The target is an archaeal DUF4258 domain-containing protein. Its site combines a helical face with neighbouring strands and a loop, mixing hydrophobic side chains with many basic ones.

Target sequence: MNYKDKVIGKFKKYDKIEIIITAHAKVQAEYRGISTDEIIENILNPKRLYYAGKQESSNIYEEKYDCYFGYSKTQCHRYVLAINRHCIVCTVIKVNRRWQREVEKRYERL

The starting design, an 80-residue helical minibinder: NKEEEIVEEIKEKVRKVMLDVSEKVKKGEEPDVKEAAKKFKDLDKEAVSAFKDIGIAEFDGEEIFDELRDEVFEKLEKLQ

Co-folded model of the target and the binder:
Amino acid sequence: MNYKDKVIGKFKKYDKIEIIITAHAKVQAEYRGISTDEIIENILNPKRLYYAGKQESSNIYEEKYDCYFGYSKTQCHRYVLAINRHCIVCTVIKVNRRWQREVEKRYERL
Amino acid sequence: NKEEEIVEEIKEKVRKVMLDVSEKVKKGEEPDVKEAAKKFKDLDKEAVSAFKDIGIAEFDGEEIFDELRDEVFEKLEKLQ
């Protein structure tokens, strides 16, 4: 199930200061050459958001989403977001391969 | 086989880098993000070289290494 529209609705409620990037995500971003400004821009202006898959969360007060921001058929940014009062960027991955069919297989089955 | 041995060795090294970052955060210390990212860049080079040494024409070892890091990061994130 694609949660893109739900997640976009949640993003509209955040401002820049409410987006928190974890130490792990900062390391991943630094390694990939992705600035924190680019991550924040993709969240606040999510025109690149192609797919959002819901993940299990250990906290009933948070929702966890695996968000795919498309740059081309062979490149996307994948951010795992824990959404509560703040938007926490837990994981930052730069995917440099054909990704759209793979994400549909991951989240489209019953 | 040799491919699986290379994969497992690289996964272990990535795991150690991220455990060090996690331990510093637990202690309230500021982890050195640039140093950790440099270690990942060095591990990328190591993986590409290791695949070449066993005759794999892996011109895009970055893609394989990306999958390995994705897998390891997901596991470490769940441990926190």
């Amino acid at each position: 199930m694609n949660y893109k529209d739900k997640v976009i609705g949640k993003f509209k409620k955040y401002d820049k200061i409410e987006i928190i990037i974890t130490a792990h995500a900062k390391v991943q971003a630094e390694y990939r050459g992705i600035s924190t400004d680019e991550i924040i821009e993709n969240i606040l202006n999510p025109k690149r958001l192609y797919y959002a898959g819901k993940q299990e969360s250990s906290n009933i007060y948070e929702e966890k989403y695996d968000c795919y921001f498309g740059y081309s058929k062979t490149q996307c940014h994948r951010y795992v977001l824990a959404i509560n009062r703040h938007c926490i960027v837990c994981t930052v991955i730069k995917v440099n391969r054909r990704w759209q069919r793979e994400v549909e297989k991951r989240y489209e089955r019953l | 086989n040799k491919e699986e041995e290379i994969v497992e060795e690289i996964k272990e090294k990535v795991r150690k880098v991220m455990l060090d970052v996690s331990e510093k955060v637990k202690k309230g210390e500021e982890p050195d993000v640039k140093e950790a990212a440099k270690k990942f860049k060095d591990l990328d080079k190591e993986a590409v070289s290791a695949f070449k040494d066993i005759g794999i024409a892996e011109f895009d070892g970055e893609e394989i290494f990306d999958e390995l890091r994705d897998e390891v990061f997901e596991k470490l994130e769940k441990l926190q």

Every structure and binding outcome here comes from computation, and none from measurement.

## Trial 1: M18I

All told, the M18I variant is predicted to bind about as well as the starting design. In binder helix 1, isoleucine lies against target H24 just as methionine does, although binder V21 loses contact with target V27. The starting sequence remains the working design.

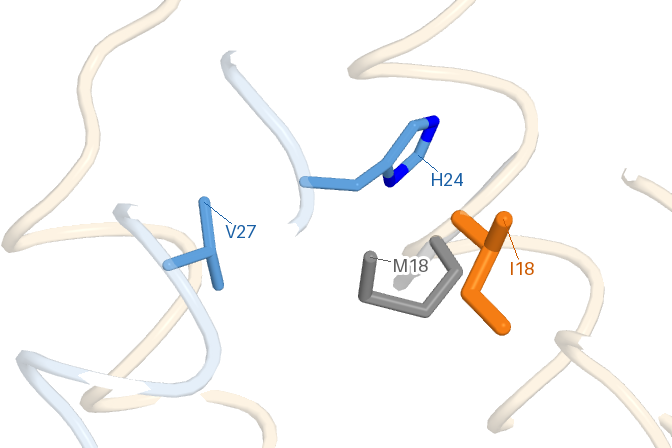
M18I beside target H24 and V27, with the old side chain gray, the new one orange and target residues blue. These views use one predicted model apiece and draw its polar contacts as dashes; a bond that most other predictions lack is treated as absent in the text.

## Trial 2: E67G

Predicted affinity after E67G is essentially unchanged. Neither glutamate nor glycine at this helix 3 position keeps a lasting contact with the target, which may explain the tolerance. The edit is not kept.

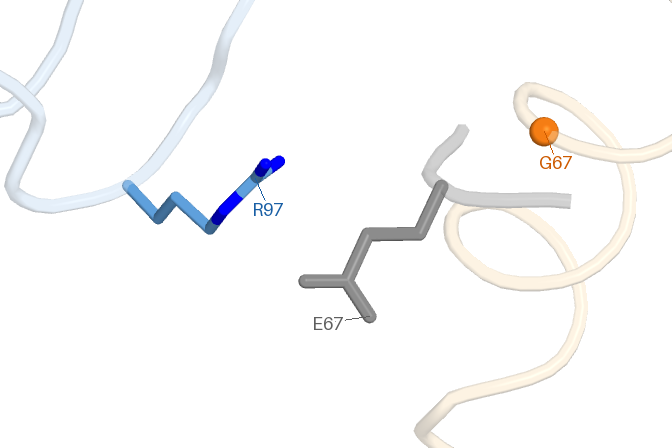
E67G, shown with target R97.

## Trial 3: V21W/D70I

Engineered into the working design, V21W/D70I greatly loosens predicted binding. Beforehand, V21 in helix 1 rests against target A23 and V27, and D70 in helix 3 grazes target I93. The variant cannot be placed reliably, so its contacts are unknown. Crowding by tryptophan or loss of an acid near basic residues could be responsible. Both edits are dropped.

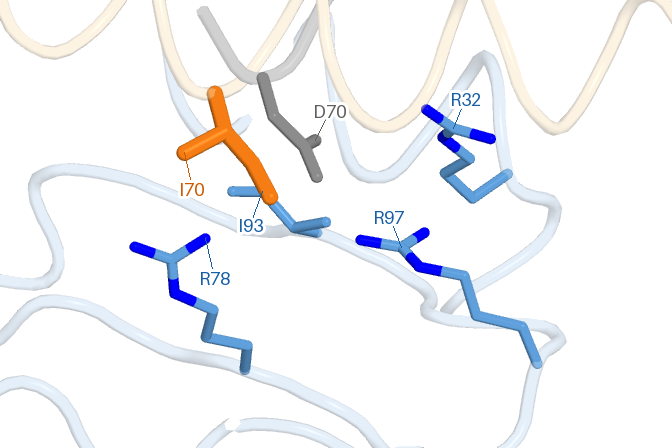
D70I laid onto the earlier design's pose, with target R32, R78, I93 and R97.

## Trial 4: F40L

The F40L variant is predicted to bind much more strongly. In helix 2, phenylalanine touches target V27 and Y31, while leucine touches only Y31. The gains appear on helix 3: binder D66 hydrogen-bonds to the backbone of target N96, and binder D66 and D70 form salt bridges with target R97. The smaller side chain may let the binder settle closer to that loop. F40L enters the working design.

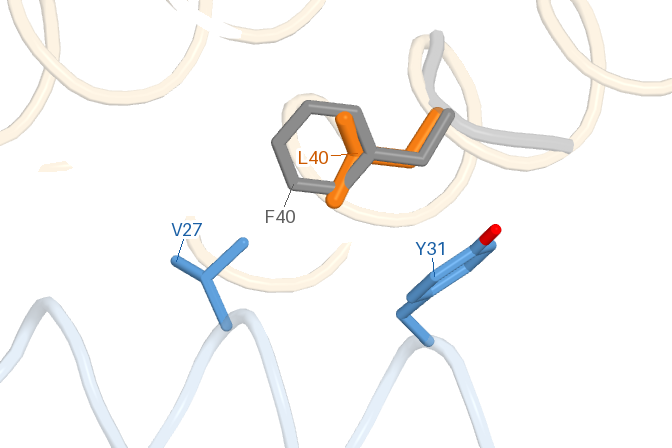
F40L beside target V27 and Y31.

## Trial 5: R69L/D70N

Computed affinity after R69L/D70N improves. In helix 3, leucine gives up arginine's hydrogen bond to target Y31 but stays against the ring, and removes a positive charge close to target R32. Binder N70 remains against target I93, exchanging aspartate's salt bridge with R97 for a hydrogen bond to R32. Binder D66 loses its links to target N96 and R97, and binder D44 its packing with Y31.

Reduced repulsion, the new hydrogen bond or both may outweigh these losses. Both edits are carried forward.

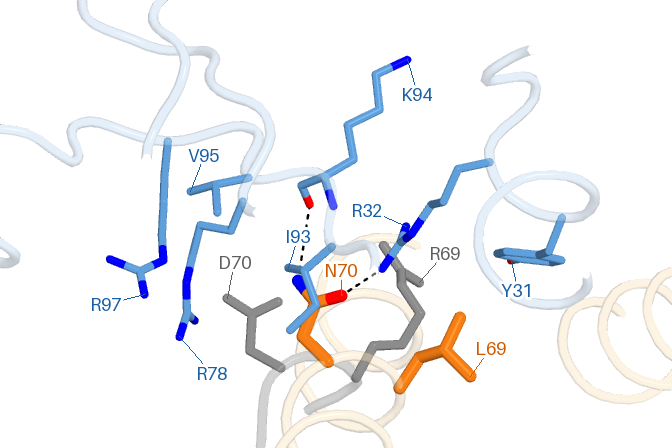
R69L/D70N among target Y31, R32, I93 and R97.

## Trial 6: E77D

Introducing E77D preserves modelled binding. Either acid in helix 3 pairs with target K64 and lies against V80 and T91 on the target's strands. The shorter aspartate adds a backbone hydrogen bond with K64 and a hydrogen bond to T91, without evident benefit. The working design keeps E77.

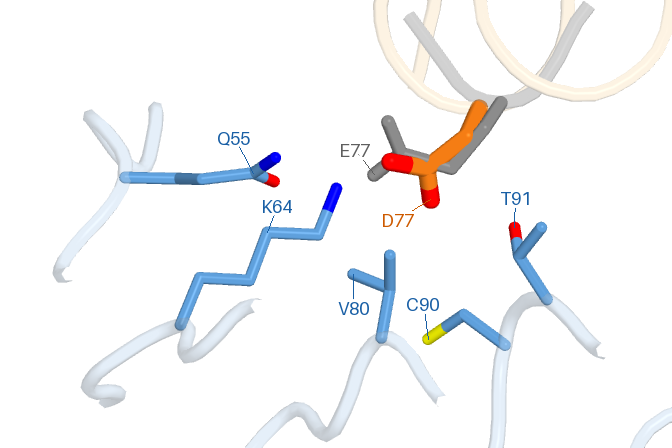
E77D with target K64, V80 and T91.

## Trial 7: K34N/D66E

Overall, the K34N/D66E variant is expected to bind more weakly. K34 in helix 2 forms a salt bridge with target E30, which neutral asparagine hardly reaches. Binder position 66 retains its salt bridge with target R32. The lost charge pair is a plausible cause, though the longer glutamate could also contribute. Neither edit is kept.

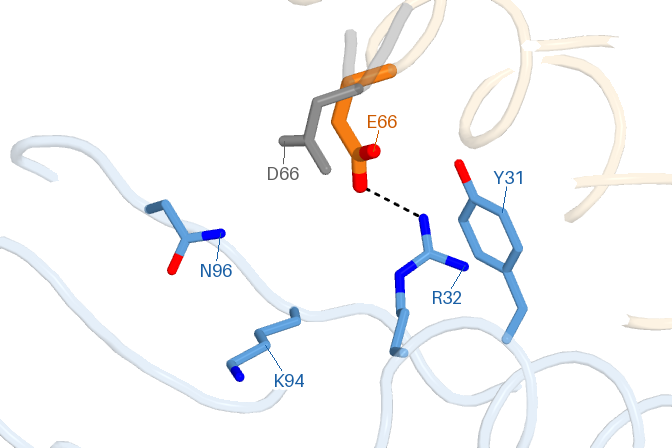
D66E with target Y31, R32, K94 and N96.

## Trial 8: L40F/N70D

Predicted affinity after L40F/N70D is reduced. Both edits restore starting residues. Binder F40 regains target V27 alongside Y31, and binder D70 makes a salt bridge with target R32 in place of a hydrogen bond, still touching I93. These contacts do not explain the decline, but it agrees with the earlier preference for leucine at 40. L40 and N70 stay.

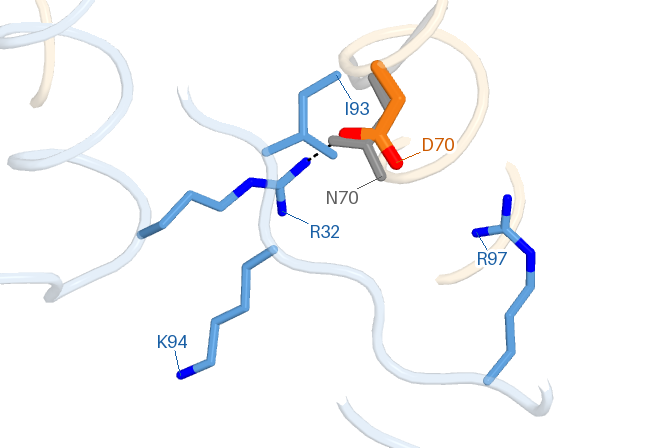
N70D with target R32, I93, K94 and R97.

## Trial 9: E9A/E29D/F65L/E77I

Built into the working design, E9A/E29D/F65L/E77I loosens computed binding. Binder positions 9, in helix 1, and 29, in a loop, make no persistent contact, and position 65 in helix 3 only brushes target Y31 either way. Binder I77 keeps the packing with target V80 and T91 but cannot pair with K64. That suggests the acid matters, although its loss is not tested alone. The set is discarded.

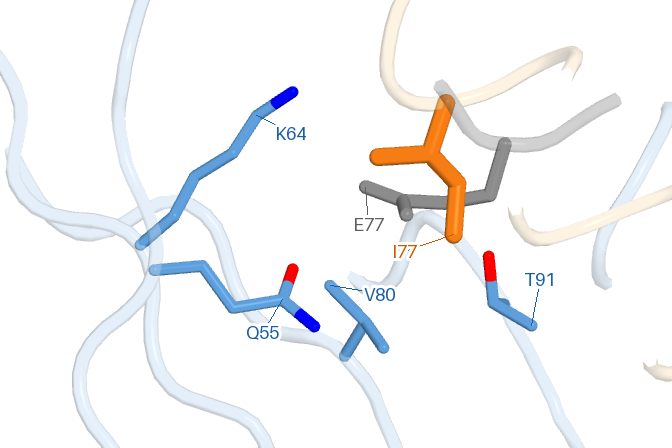
E77I with target Q55, K64, V80 and T91.

## Trial 10: L40F/K41R/S49E/N70D

The L40F/K41R/S49E/N70D variant is predicted to bind more weakly. Binder F40 and D70 repeat their contacts from trial 8. In helix 2, R41 stays against target Y31 and adds a hydrogen bond to the backbone of target E30, while position 49 remains disengaged. Binder E77 loses its packing with target T91. The added edits apparently fail to offset the reversions, and none of the four is retained.

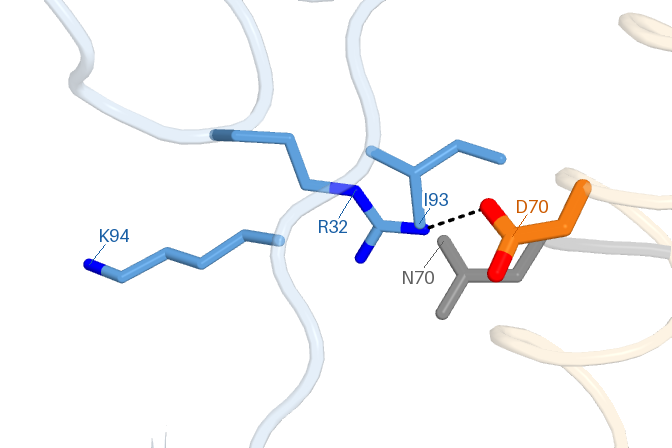
N70D beside target R32, I93 and K94.

## Trial 11: A37K/F65L/L69E/E77D

Modelled affinity after A37K/F65L/L69E/E77D falls sharply, and no dependable arrangement of the complex emerges. In the working design, A37 in helix 2 sits against target E30 and Y31; binder L69 also meets that tyrosine, and F65 skims it. A long lysine or a charged glutamate might disrupt this packing. E77D, tolerated alone, is a less likely cause. The working design stands.

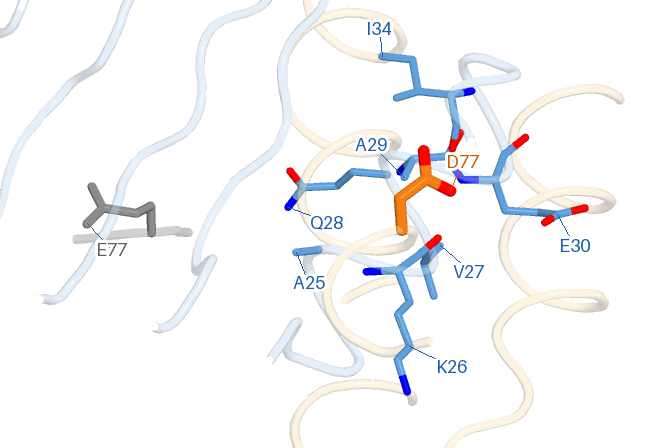
E77D in the variant laid onto the earlier design's pose, with target K26, V27, Q28 and E30 among the residues drawn.

## Trial 12: A36F/D44W/D66A/F73M

Introducing A36F/D44W/D66A/F73M greatly weakens predicted binding. In helix 2, F36 still meets target V27, but W44 loses aspartate's hydrogen bond to target Y31. In helix 3, A66 loses the salt bridge with target R32, while M73 touches target H24 as well as Q28. Binder E67 gains a salt bridge with target R97, and binder E77 slips from target T91.

The lost polar contacts or the added bulk could account for the drop. All four edits are set aside.

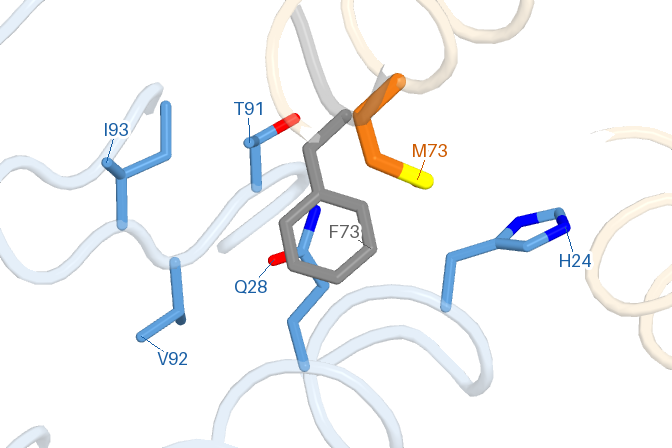
F73M with target H24, Q28, T91 and I93.

## Trial 13: I10M/D60E/L69A/E77D

All told, the I10M/D60E/L69A/E77D variant is predicted to bind more strongly. Binder positions 10, in helix 1, and 60, in helix 3, have no regular target partner. A69 gives up leucine's contact with target Y31 and just brushes R32, while binder D77 keeps glutamate's contacts and adds a hydrogen bond to target T91. Binder M18 now reaches target Q28, and binder D66 gains a backbone hydrogen bond with target R32 and a hydrogen bond to N96.

Since E77D alone makes little difference, a closer fit around the small alanine is plausible, though unproven. All four edits join the working design.

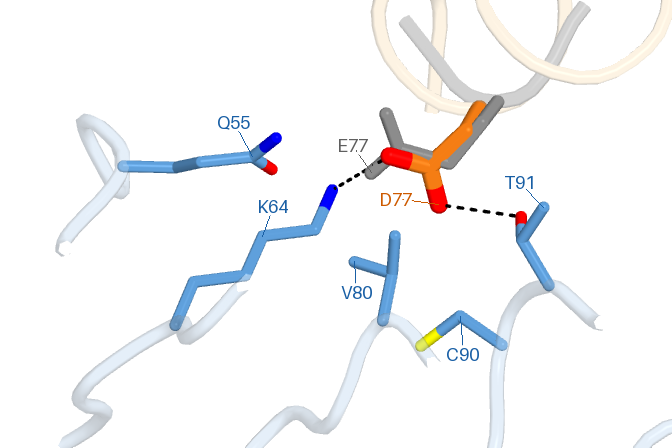
E77D among target Q55, K64, V80, C90 and T91.

## Trial 14: M18S/L40I

Expected affinity after M18S/L40I is reduced. Binder M18 spans target H24, V27 and Q28 and makes a backbone hydrogen bond with H24, whereas the short, polar serine scarcely reaches H24. Binder I40 meets target Y31 as leucine does. Lost methionine packing seems the likelier cause, but isoleucine's different branching may also matter. Neither edit is adopted.

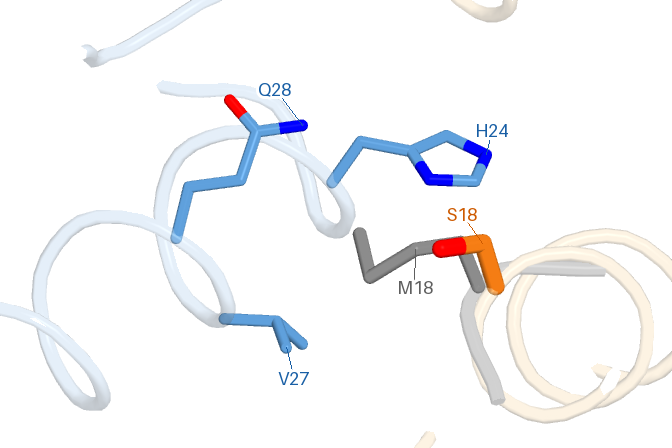
M18S with target H24, V27 and Q28.

## Trial 15: F73D

Engineered into the working design, F73D preserves predicted binding. The helix 3 phenylalanine lies against target Q28, Y31 and I93. Aspartate loses Y31 but adds a hydrogen bond to Q28 and a salt bridge with target R32. Meanwhile, binder D66 loses its bonds to R32, and binder E74 gains packing with target R78. The gains and losses appear to cancel, and F73 stays.

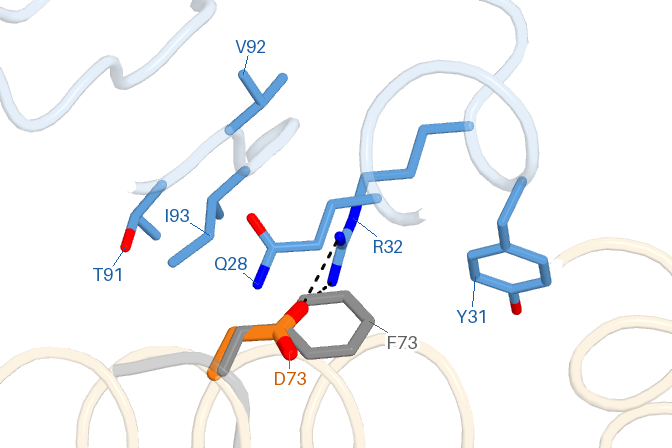
F73D among target Q28, Y31, R32 and I93.

## Trial 16: V25L/L40I/N70Q/E74A

The V25L/L40I/N70Q/E74A variant is computed to bind much more weakly. In helix 3, Q70 still touches target I93 but loses asparagine's hydrogen bonds to R32 and the K94 backbone, and A74 forfeits salt bridges with target R78 and R106. Binder I40 keeps target Y31. In helix 1, L25 settles against target A23, while V21 loses target A23 and V27, and M18 loses target Q28. With losses so widespread, no single edit can be blamed, and none is kept.

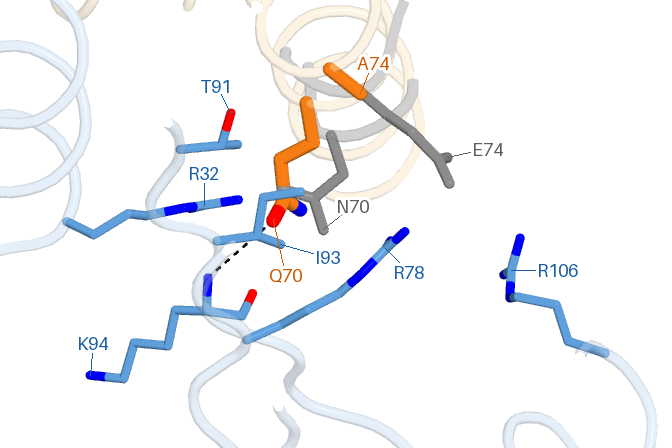
N70Q/E74A with target R32, R78, I93, K94 and R106.

## Trial 17: K16A

Predicted affinity after K16A is about the same. Neither residue at this helix 1 position engages the target consistently. Binder D66 loses its hydrogen bond to target N96, apparently at little cost. The working design retains K16.

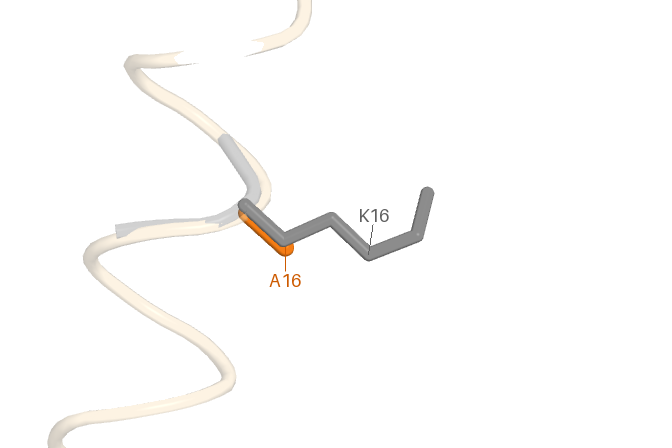
K16A, with no target residue near enough to be drawn.

## Trial 18: M18Y/S22I

Adding M18Y/S22I greatly loosens modelled binding. In helix 1, tyrosine retains target H24 and Q28 but loses V27 and the backbone hydrogen bond with H24. Isoleucine lacks the hydroxyl of binder S22 and loses its hydrogen bond to H24. On helix 3, D66 loses its hydrogen bonds with target R32 and N96, and N70 its bond to the target K94 backbone, suggesting that the whole binder shifts. The effects of the two edits cannot be separated, and both are dropped.

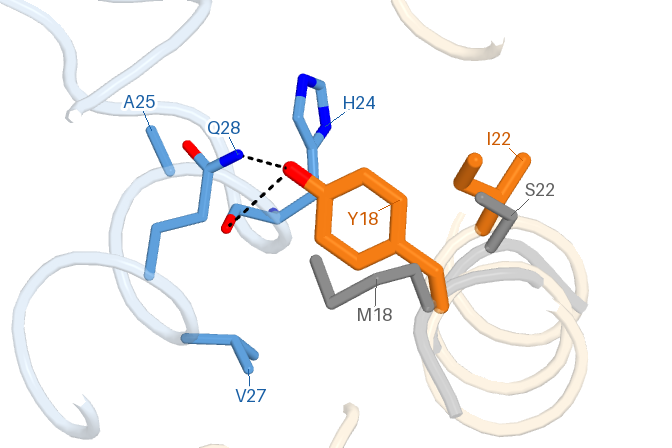
M18Y/S22I beside target H24, A25, V27 and Q28.

## The resulting design

The best design overall carries I10M/F40L/D60E/L69A/D70N/E77D and is predicted to bind far more strongly than the start, with a confidently modelled interface.

Final sequence: NKEEEIVEEMKEKVRKVMLDVSEKVKKGEEPDVKEAAKKLKDLDKEAVSAFKDIGIAEFEGEEIFDELANEVFEKLDKLQ

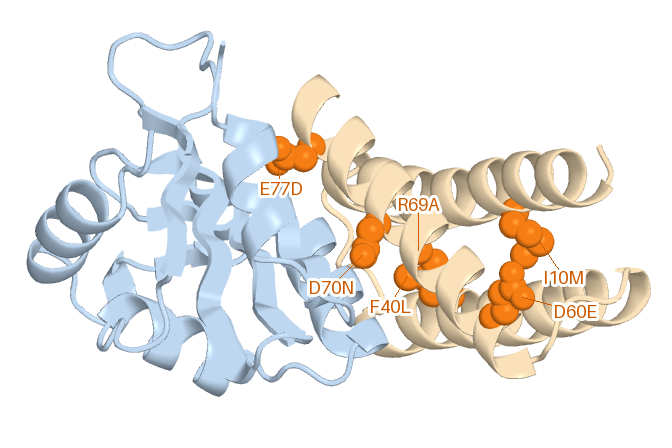
The final complex, with the target pale blue, the binder pale orange and side chains that differ from the start as orange spheres.

## What the target wants from a binder

Against the target's helical face, the predictions favor modestly sized hydrophobic side chains flanked by hydrogen bonds. Binder M18 and V21 cover the patch formed by target A23, H24, V27 and Q28, and binder S22 bonds to H24. Isoleucine is tolerated at 18 in the starting design. On helix 2, V33, A36, A37, L40 and K41 cover target V27, E30 and Y31, with binder D44 bonding to the tyrosine. Leucine over phenylalanine at 40 is the only gain traced to a single edit.

Along helix 3, the predictions favor acidic and polar partners for the target's basic residues: binder D66 for R32, E67 for R97, N70 for R32 and the K94 backbone, E74 for R78 and R106, and either acid at 77 for K64. The better designs have an uncharged residue at binder position 69, near target R32. Position 73 accepts either phenylalanine's packing or aspartate's polar contacts.

The predictions argue against added bulk at binder positions 21, 36 and 37, serine or tyrosine at 18, and removal of the polar contacts at 22, 34, 44, 66, 70, 74 and 77. These cautions come from combined edits, so each is provisional. Extra contacts alone do not ensure stronger predicted binding, which seems to depend on side chains that let all three helices sit against the target together.